# A minibinder against a Roseobacteraceae toxin

The starting design is a 64-residue minibinder that lays one strand and one helix against its target, a toxin from Roseobacteraceae (possibly just one domain of it). Every structure and binding outcome here is computed, not measured.

Target sequence: MKRLRLSREALNDLDEIWDYTAETWGPDQANRYLEDLRSVIEELPEGKTVSQGAEDTLPGARKVFRGRHVVFFRDSIETIDVIRVLHQQMDAGRWV

Starting design: MTKEEYKELLRKLKNEVDIEIPLDNDGKKGTIYVYEDKDGKIIFEPDSKEALANLFKAIKNAKR

Computed backbone of the complex, before any changes:
């Protein structure tokens, strides 16, 4: 299995997602939503996740959708690098 | 650790980060290695599924 690595920016993204979700729908919903995101990220090193190329946003990266967010990552021989976790709206480019 | 402690840790680990962060949650232990890659980017590497879950628990740990 590949090593999983997370950027500082991706962790900040997740932190902001929790805050926004908790403010909007409450902390229980935010906890469940972050658990979904964790599950997707945890599975990436297994190599079974269906992903797409993300060349239009982040050259050389791949993306996978979960909920209202997109997990951007790089898939190398030895590592999975989670780069960002961004909202899938048309304005996602402003957040990269 | 608390969410605020976690955020402060992230701020402190900008430049010199060859650090191991042991996490223990209900006897489930894991380690997060924090270091700078060759491009100067700060990387958080959990050593296990437990370490990843503990990292996310820190994010989810809202004040009461």
């Amino acid at each position: 299995m590949k090593r999983l690595r997370l950027s500082r920016e991706a962790l900040n993204d997740l932190d902001e997602i929790w805050d926004y979700t908790a403010e909007t729908w409450g902390p229980d919903q935010a906890n469940r939503y972050l658990e979904d995101l964790r599950s997707v990220i945890e599975e990436l090193p297994e190599g079974k996740t269906v992903s797409q190329g993300a060349e239009d946003t982040l050259p050389g990266a791949r993306k996978v959708f979960r909920g209202r967010h997109v997990v951007f990552f790089r898939d190398s021989i030895e590592t999975i690098d989670v780069i960002r976790v961004l909202h899938q709206q048309m304005d996602a480019g402003r957040w990269v | 650790m608390t969410k605020e402690e976690y955020k402060e840790l992230l701020r402190k680990l900008k430049n010199e980060v060859d650090i191991e962060i042991p996490l223990d949650n209900d006897g489930k232990k894991g380690t997060i290695y924090v270091y700078e890659d060759k491009d100067g980017k700060i990387i958080f590497e959990p050593d296990s599924k437990e370490a990843l879950a503990n990292l996310f628990k820190a994010i989810k740990n809202a004040k009461r």

The binder's third strand pairs with the target's strand, with backbone hydrogen bonds from binder Phe44 to target Leu6 and from binder Ile42 to target Arg8. The binder's second helix sets Leu52, Leu55, Phe56 and Ile59 against a nonpolar surface that includes target Leu4, Leu11, Leu14 and Leu34. Salt bridges line the edges.

Each trial is made from the best design so far, called the reference, and compared with it. The starting design is the first reference.

## The second helix and the neighbouring strand

Q: Trial 1 combines E45D and F56L. Binder Glu45 lies against target Arg3 and Arg5, forming a salt bridge with Arg3, while binder Phe56 touches target Leu14, Leu34 and Arg38. What follows from shrinking both?

A: The variant is predicted to bind far worse, and the reference stays. Asp45 keeps the salt bridge and the Arg5 contact, but Leu56 reaches only Arg38, which binder Leu52 no longer touches. Uncovering the two target leucines is a likely cause, although the mutations are not tested separately.

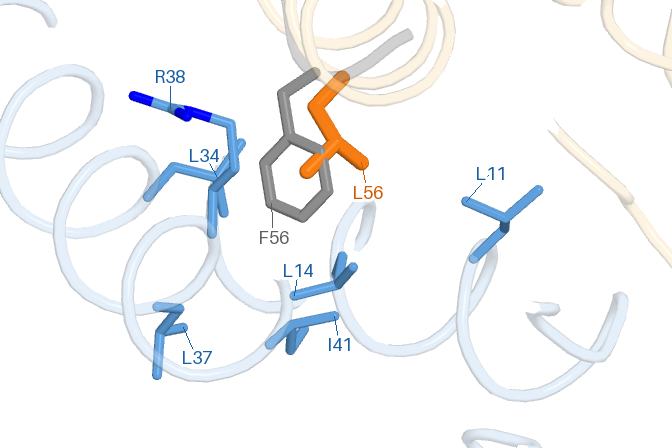
F56L near target Leu14, Leu34 and Arg38, with the old side chain gray, the new one orange and target residues blue. The close-ups each come from a single predicted structure, whose polar contacts are dashed; the text counts only contacts that most of the models share.

Q: Trial 2 makes A62E in the second helix, where binder Ala62 has no lasting contact with the target. Does adding a charge matter?

A: Predicted binding is about the same, so Ala62 stays. Glu62 finds no steady partner either, which probably explains the result.

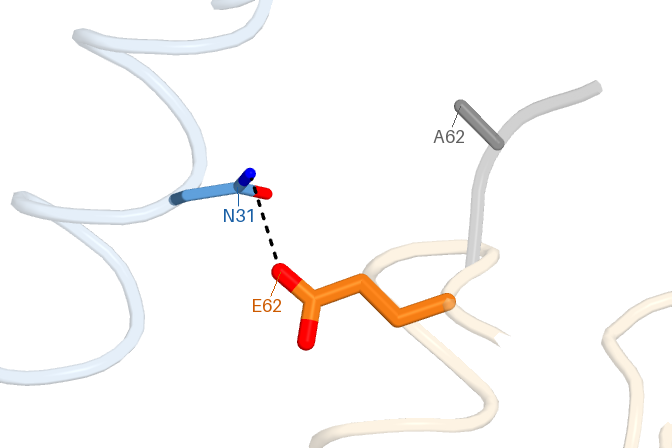
A62E near target Asn31, with the old binder overlaid on the new pose.

Q: Trial 3 pairs F56Y with A58V. Binder Phe56 rests on target Leu14, Leu34 and Arg38, while Ala58, in the same binder helix, makes no regular contact. How does the pair fare?

A: The predicted effect is positive, and both mutations enter the reference. Tyr56 touches Leu34 and Arg38, and Val58 stays out of contact. In the binder's first helix, Leu13 and Lys14 gain backbone hydrogen bonds to target Arg8, and Lys14 replaces Lys3 as a salt-bridge partner of target Asp15. Binder positions 56 and 59 lose target Leu14 in this model, and binder Lys49 loses target Glu42. A shift in how the binder sits may explain the gain, but neither mutation can be credited alone.

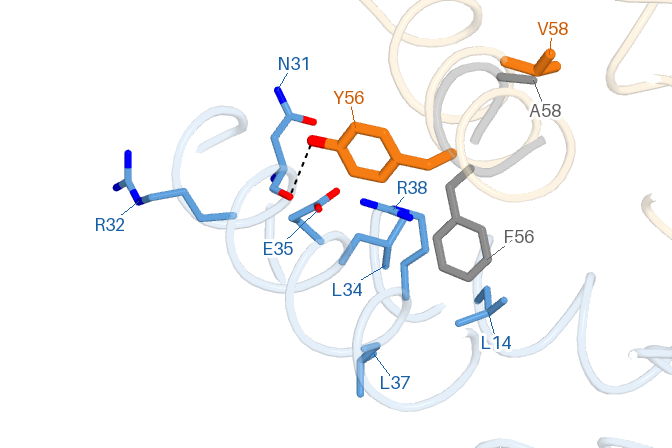
F56Y and A58V, with target residues including Leu14, Leu34, Glu35 and Arg38.

## The binder's sheet and first helix

Q: Trial 4 makes N25I in the first strand, where binder Asn25 has no consistent target contact. What does a nonpolar replacement do?

A: It is predicted to strengthen binding and is carried forward. Ile25 makes no steady contact either, and binder Ile59 loses a contact with target Trp18, so the contacts do not explain the gain. Isoleucine generally suits strands better than asparagine and might stabilize the binder's sheet.

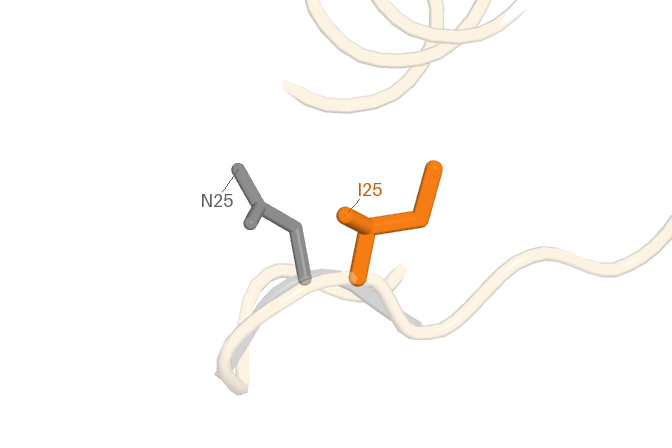
N25I, with no target residue close enough to be drawn.

Q: Trial 5 makes F44I in the third strand. Binder Phe44 shares a backbone hydrogen bond with target Leu6 and lies against Leu6, Ser7, Arg8 and Leu11. What happens without the ring?

A: The design is predicted to bind better and becomes the reference. Ile44 keeps the backbone bond and packs against just the two leucines. Binder Tyr35 gains a hydrogen bond to target Arg3, while binder Pro46 loses target Leu4. A compact, β-branched side chain may fit the paired strands better, even though it touches less.

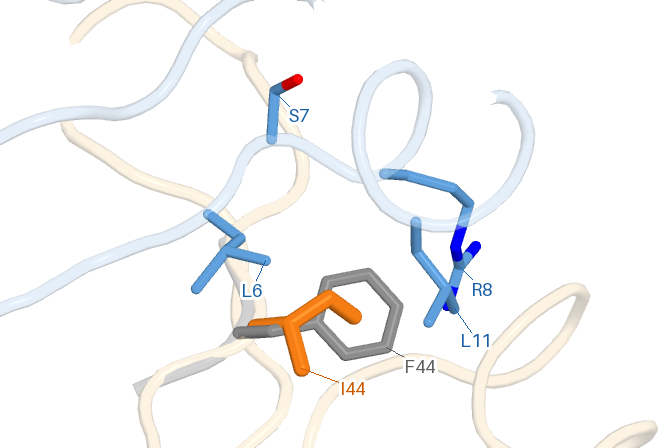
F44I among target Leu6, Ser7, Arg8 and Leu11.

Q: Trial 6 reverses a charge with E45R. Binder Glu45 forms a salt bridge with target Arg3 and leans on target Arg5. How does binding respond?

A: The predicted effect is neutral, and Glu45 is retained. Arg45 still touches Arg5, but the salt bridge disappears, as does binder Tyr35's hydrogen bond to Arg3. These polar links appear dispensable. This tolerance also points toward F56L as the main problem in trial 1, without proving it.

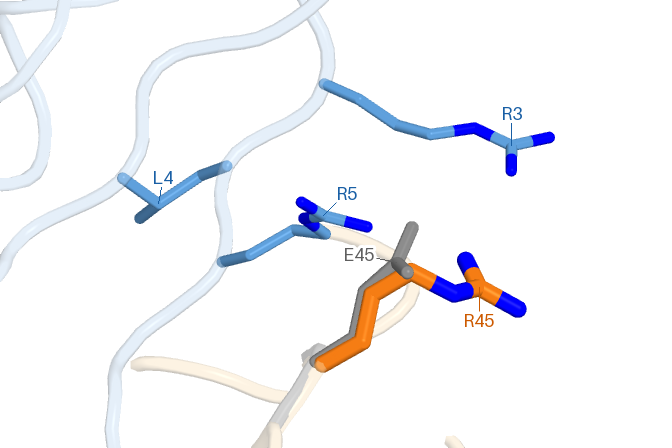
E45R beside target Arg3, Leu4 and Arg5.

Q: Trial 7 joins N15G with I43Q. Binder Asn15, in the first helix, only grazes target Arg8, and binder Ile43, in the third strand, rests on target Arg5. What is their joint effect?

A: The variant is predicted to bind about as well as the reference, which stands. Gly15 remains at the fringe of Arg8, and Gln43 keeps the Arg5 contact. Binder Ile42 loses its backbone bond to Arg8, while binder Lys14 and Glu45 gain packing against target Asp15 and Arg3, respectively. These changes may offset one another.

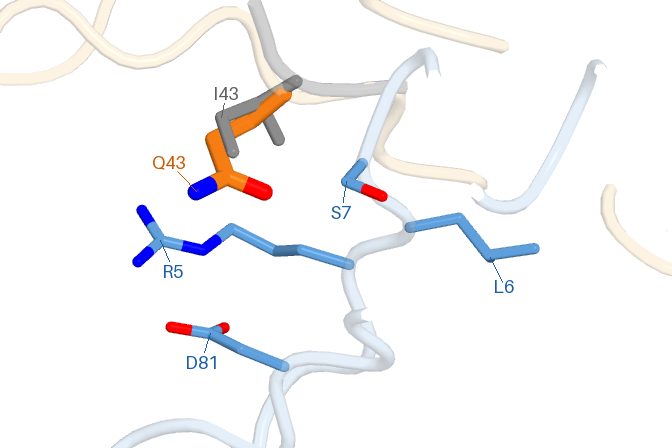
I43Q with target Arg5, Leu6, Ser7 and Asp81.

Q: Trial 8 makes N15M. Does a longer, nonpolar side chain change anything where binder Asn15 brushes target Arg8?

A: Predicted binding stays level, and the mutation is not kept. Met15 hardly reaches Arg8 either. With glycine and methionine both tolerated, this side chain probably contributes little.

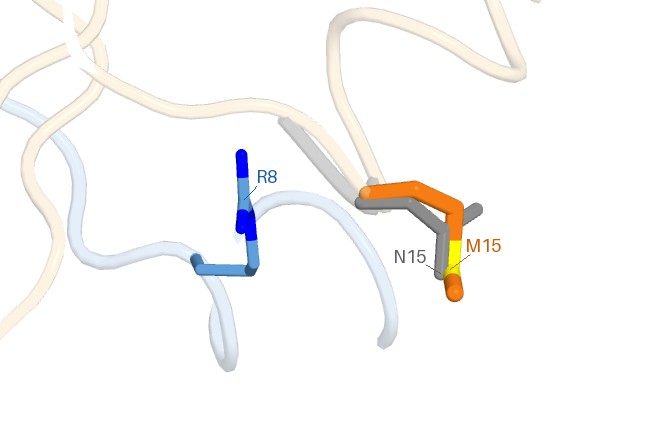
N15M near target Arg8.

Q: Trial 9 tests I43Q alone, replacing the binder isoleucine that lies on target Arg5. What is the result?

A: There is no appreciable predicted change, so Ile43 stays. Gln43 touches Arg5, and the surrounding gains and losses match trial 7, tying them to this mutation. Glutamine's methylene groups can plausibly lie along an arginine much as isoleucine does.

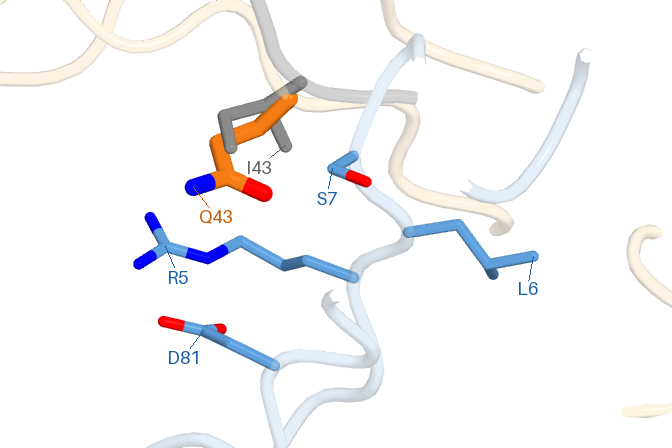
I43Q beside target Arg5, Leu6, Ser7 and Asp81.

## Along the second helix

Q: Trial 10 makes L55R. Binder Leu55 sits against target Leu11, with the acidic target Asp15 nearby. How does arginine do here?

A: The predicted effect is strongly negative, and Leu55 stays. Arg55 still touches Leu11 and adds a salt bridge to Asp15. However, binder Leu52 loses target Leu4, binder Ile59 loses Leu11, and binder Tyr35 loses its hydrogen bond to target Arg5. A long, charged group probably disturbs the nonpolar packing by more than a salt bridge can repay.

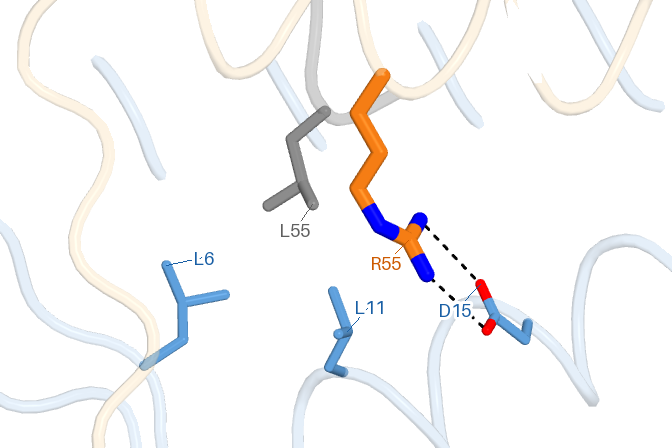
L55R with target Leu6, Leu11 and Asp15.

Q: Trial 11 combines L52K and K60H. Binder Leu52 contacts target Leu4, Arg38 and Glu42, while binder Lys60 touches target Asn31 and forms a salt bridge with target Glu35. What happens?

A: Together they are predicted to weaken binding greatly, and neither is kept. Lys52 retains Leu4 and Glu42 but loses Arg38, and His60 retains only Asn31. Binder Ala53 also loses Arg38, binder Lys49 its salt bridge to target Glu46, and binder Tyr35 its hydrogen bond to target Arg3. Placing a positive charge in a packed site beside Arg38 is a plausible cause, though this trial does not isolate it.

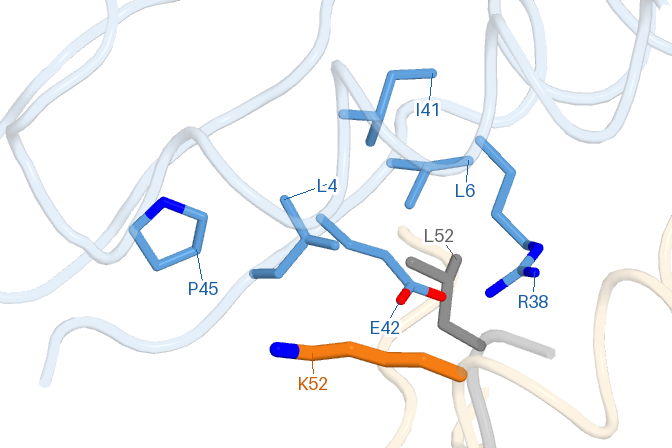
L52K among target Leu4, Arg38, Ile41 and Glu42.

## The rim of the interface

Q: Trial 12 makes K60I, removing the charge from binder Lys60, which meets target Asn31 and Glu35. How does the variant compare?

A: It is predicted to bind much like the reference, which is unchanged. Ile60 touches Asn31 but cannot form the salt bridge. That bridge seems to add little, perhaps because water competes for the charges, making L52K the likelier source of the loss in trial 11.

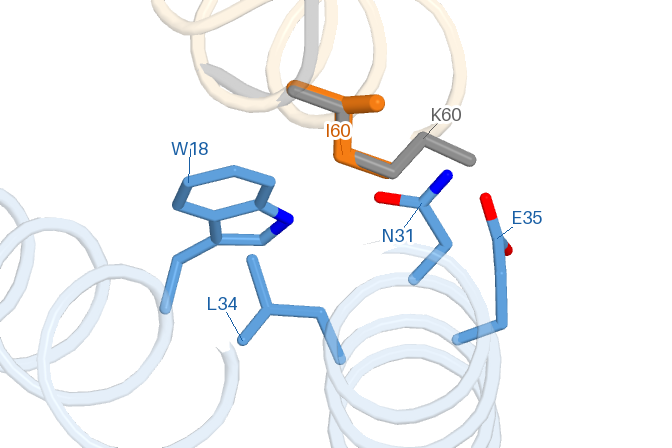
K60I near target Trp18, Asn31, Leu34 and Glu35.

Q: Trial 13 makes K63N near the end of the second helix. Binder Lys63 forms salt bridges with target Asp15 and Asp19 and lies on target Trp18. What does a short, neutral residue do?

A: The predicted effect is negligible, and Lys63 stays. Asn63 only skims the aspartates, while binder Lys14 gains packing against Asp15 and binder Lys60 against Trp18. These other lysines may compensate.

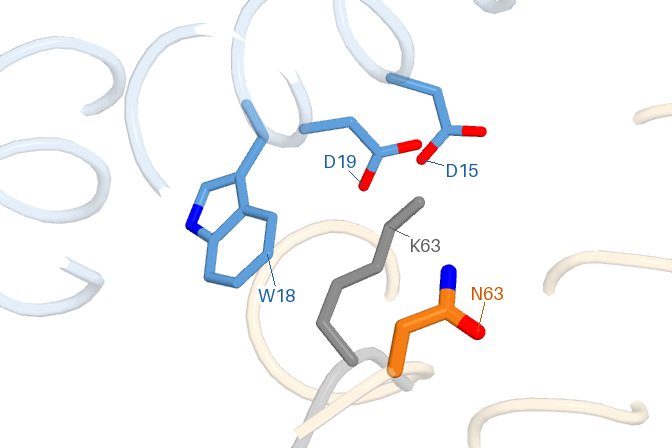
K63N beside target Asp15, Trp18 and Asp19.

Q: Trial 14 makes K60S. What follows when a small polar residue replaces the binder lysine that reaches target Asn31 and Glu35?

A: Predicted binding holds steady, and the reference remains. Ser60 gives up both partners and touches target Trp18, while binder Ile59 trades target Leu11 for Trp18. Position 60 apparently needs neither length nor charge.

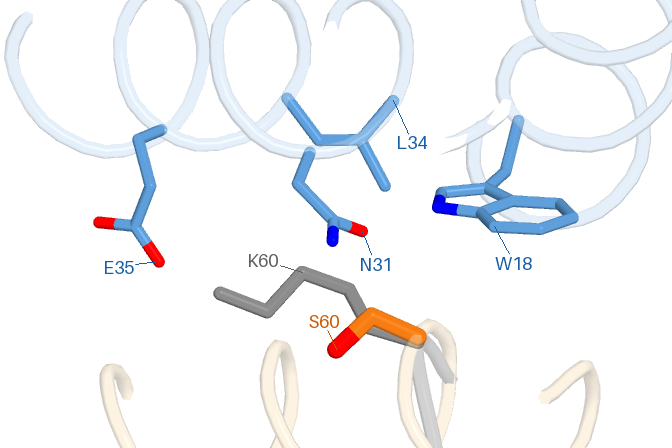
K60S with target Trp18, Asn31, Leu34 and Glu35.

Q: Trial 15 makes K12Y in the first helix, where binder Lys12 has only glancing contact with target Arg8. Does an aromatic ring matter?

A: No real difference is predicted, so Lys12 stays. Tyr12 is just as marginal to Arg8, probably lying too far out for its ring to pack.

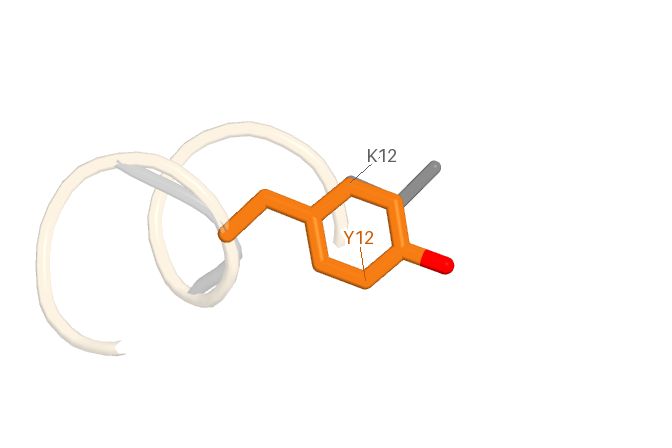
K12Y, with no target residue near enough to be shown.

Q: Trial 16 combines I42T and K60I. Binder Ile42, in the third strand, lies against target Arg8 and bonds to its backbone, while binder Lys60 meets target Asn31 and Glu35. What is the outcome?

A: The pair is predicted to leave binding about the same and is not adopted. Thr42 preserves both interactions with Arg8, and Ile60 again keeps only Asn31. Threonine is β-branched like isoleucine, so it likely holds the backbone in the same shape.

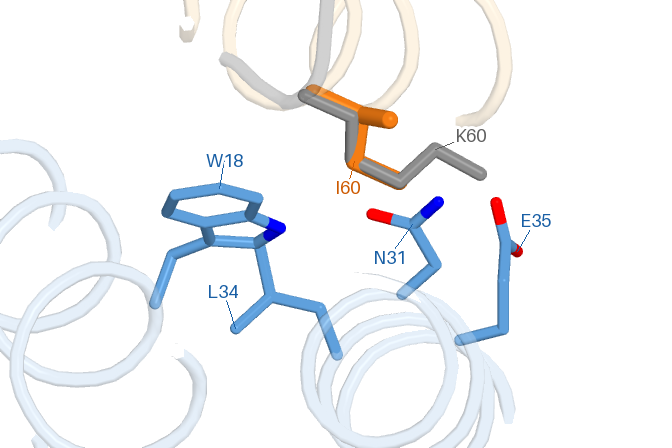
K60I alongside target Trp18, Asn31, Leu34 and Glu35.

Q: Trial 17 makes K63I. How does a nonpolar residue fare where binder Lys63 engages target Asp15, Trp18 and Asp19?

A: The predicted effect is neutral, and the reference stands. Ile63 has no lasting target contact, but binder Ile59 gains target Leu14 and Trp18, and binder Lys60 also reaches Trp18. As with K63N, neighbouring contacts may make up for the lost salt bridges.

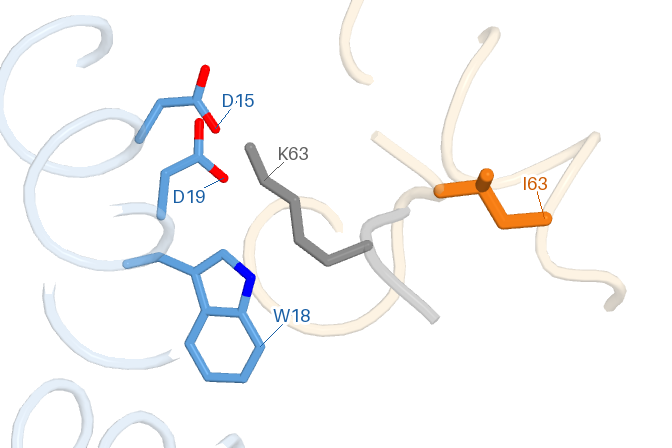
K63I near target Asp15, Trp18 and Asp19.

## The whole interface

The best design is the reference from trial 5, carrying N25I, F44I, F56Y and A58V. It is predicted to bind far better than the start, and its interface is modelled with confidence.

Final design: MTKEEYKELLRKLKNEVDIEIPLDIDGKKGTIYVYEDKDGKIIIEPDSKEALANLYKVIKNAKR

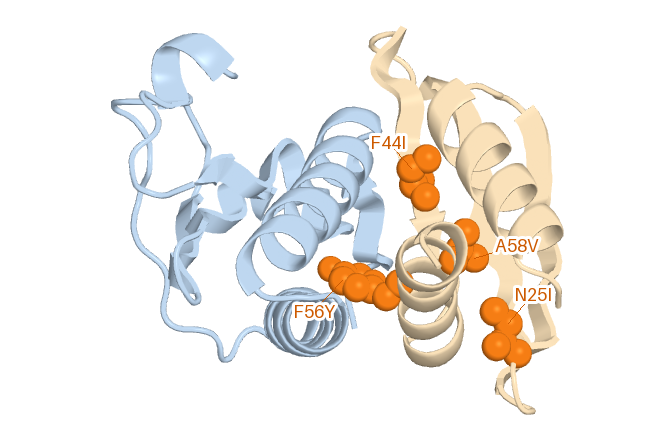
The final complex, with the target pale blue, the binder pale orange and side chains that differ from the start as orange spheres.

The predictions favor a binder that pairs a strand with the target's backbone at Leu6 and Arg8 and covers the adjacent leucines with a helix. On the binder's strand, position 44 does better with isoleucine than phenylalanine, while 42 accepts threonine, 43 glutamine and 45 even arginine. Away from the interface, isoleucine is favored over asparagine at binder position 25.

On the binder's helix, the predictions favor leucines at 52 and 55 and an aromatic residue at 56. Tyr56, introduced together with Val58, covers target Leu14, Leu34 and Arg38 in the final model. Salt bridges from binder positions 45, 60 and 63 can each be given up at little predicted cost. The changes to avoid are arginine at 55 and, on the less certain evidence of paired mutations, lysine at 52 and a smaller side chain such as leucine at 56.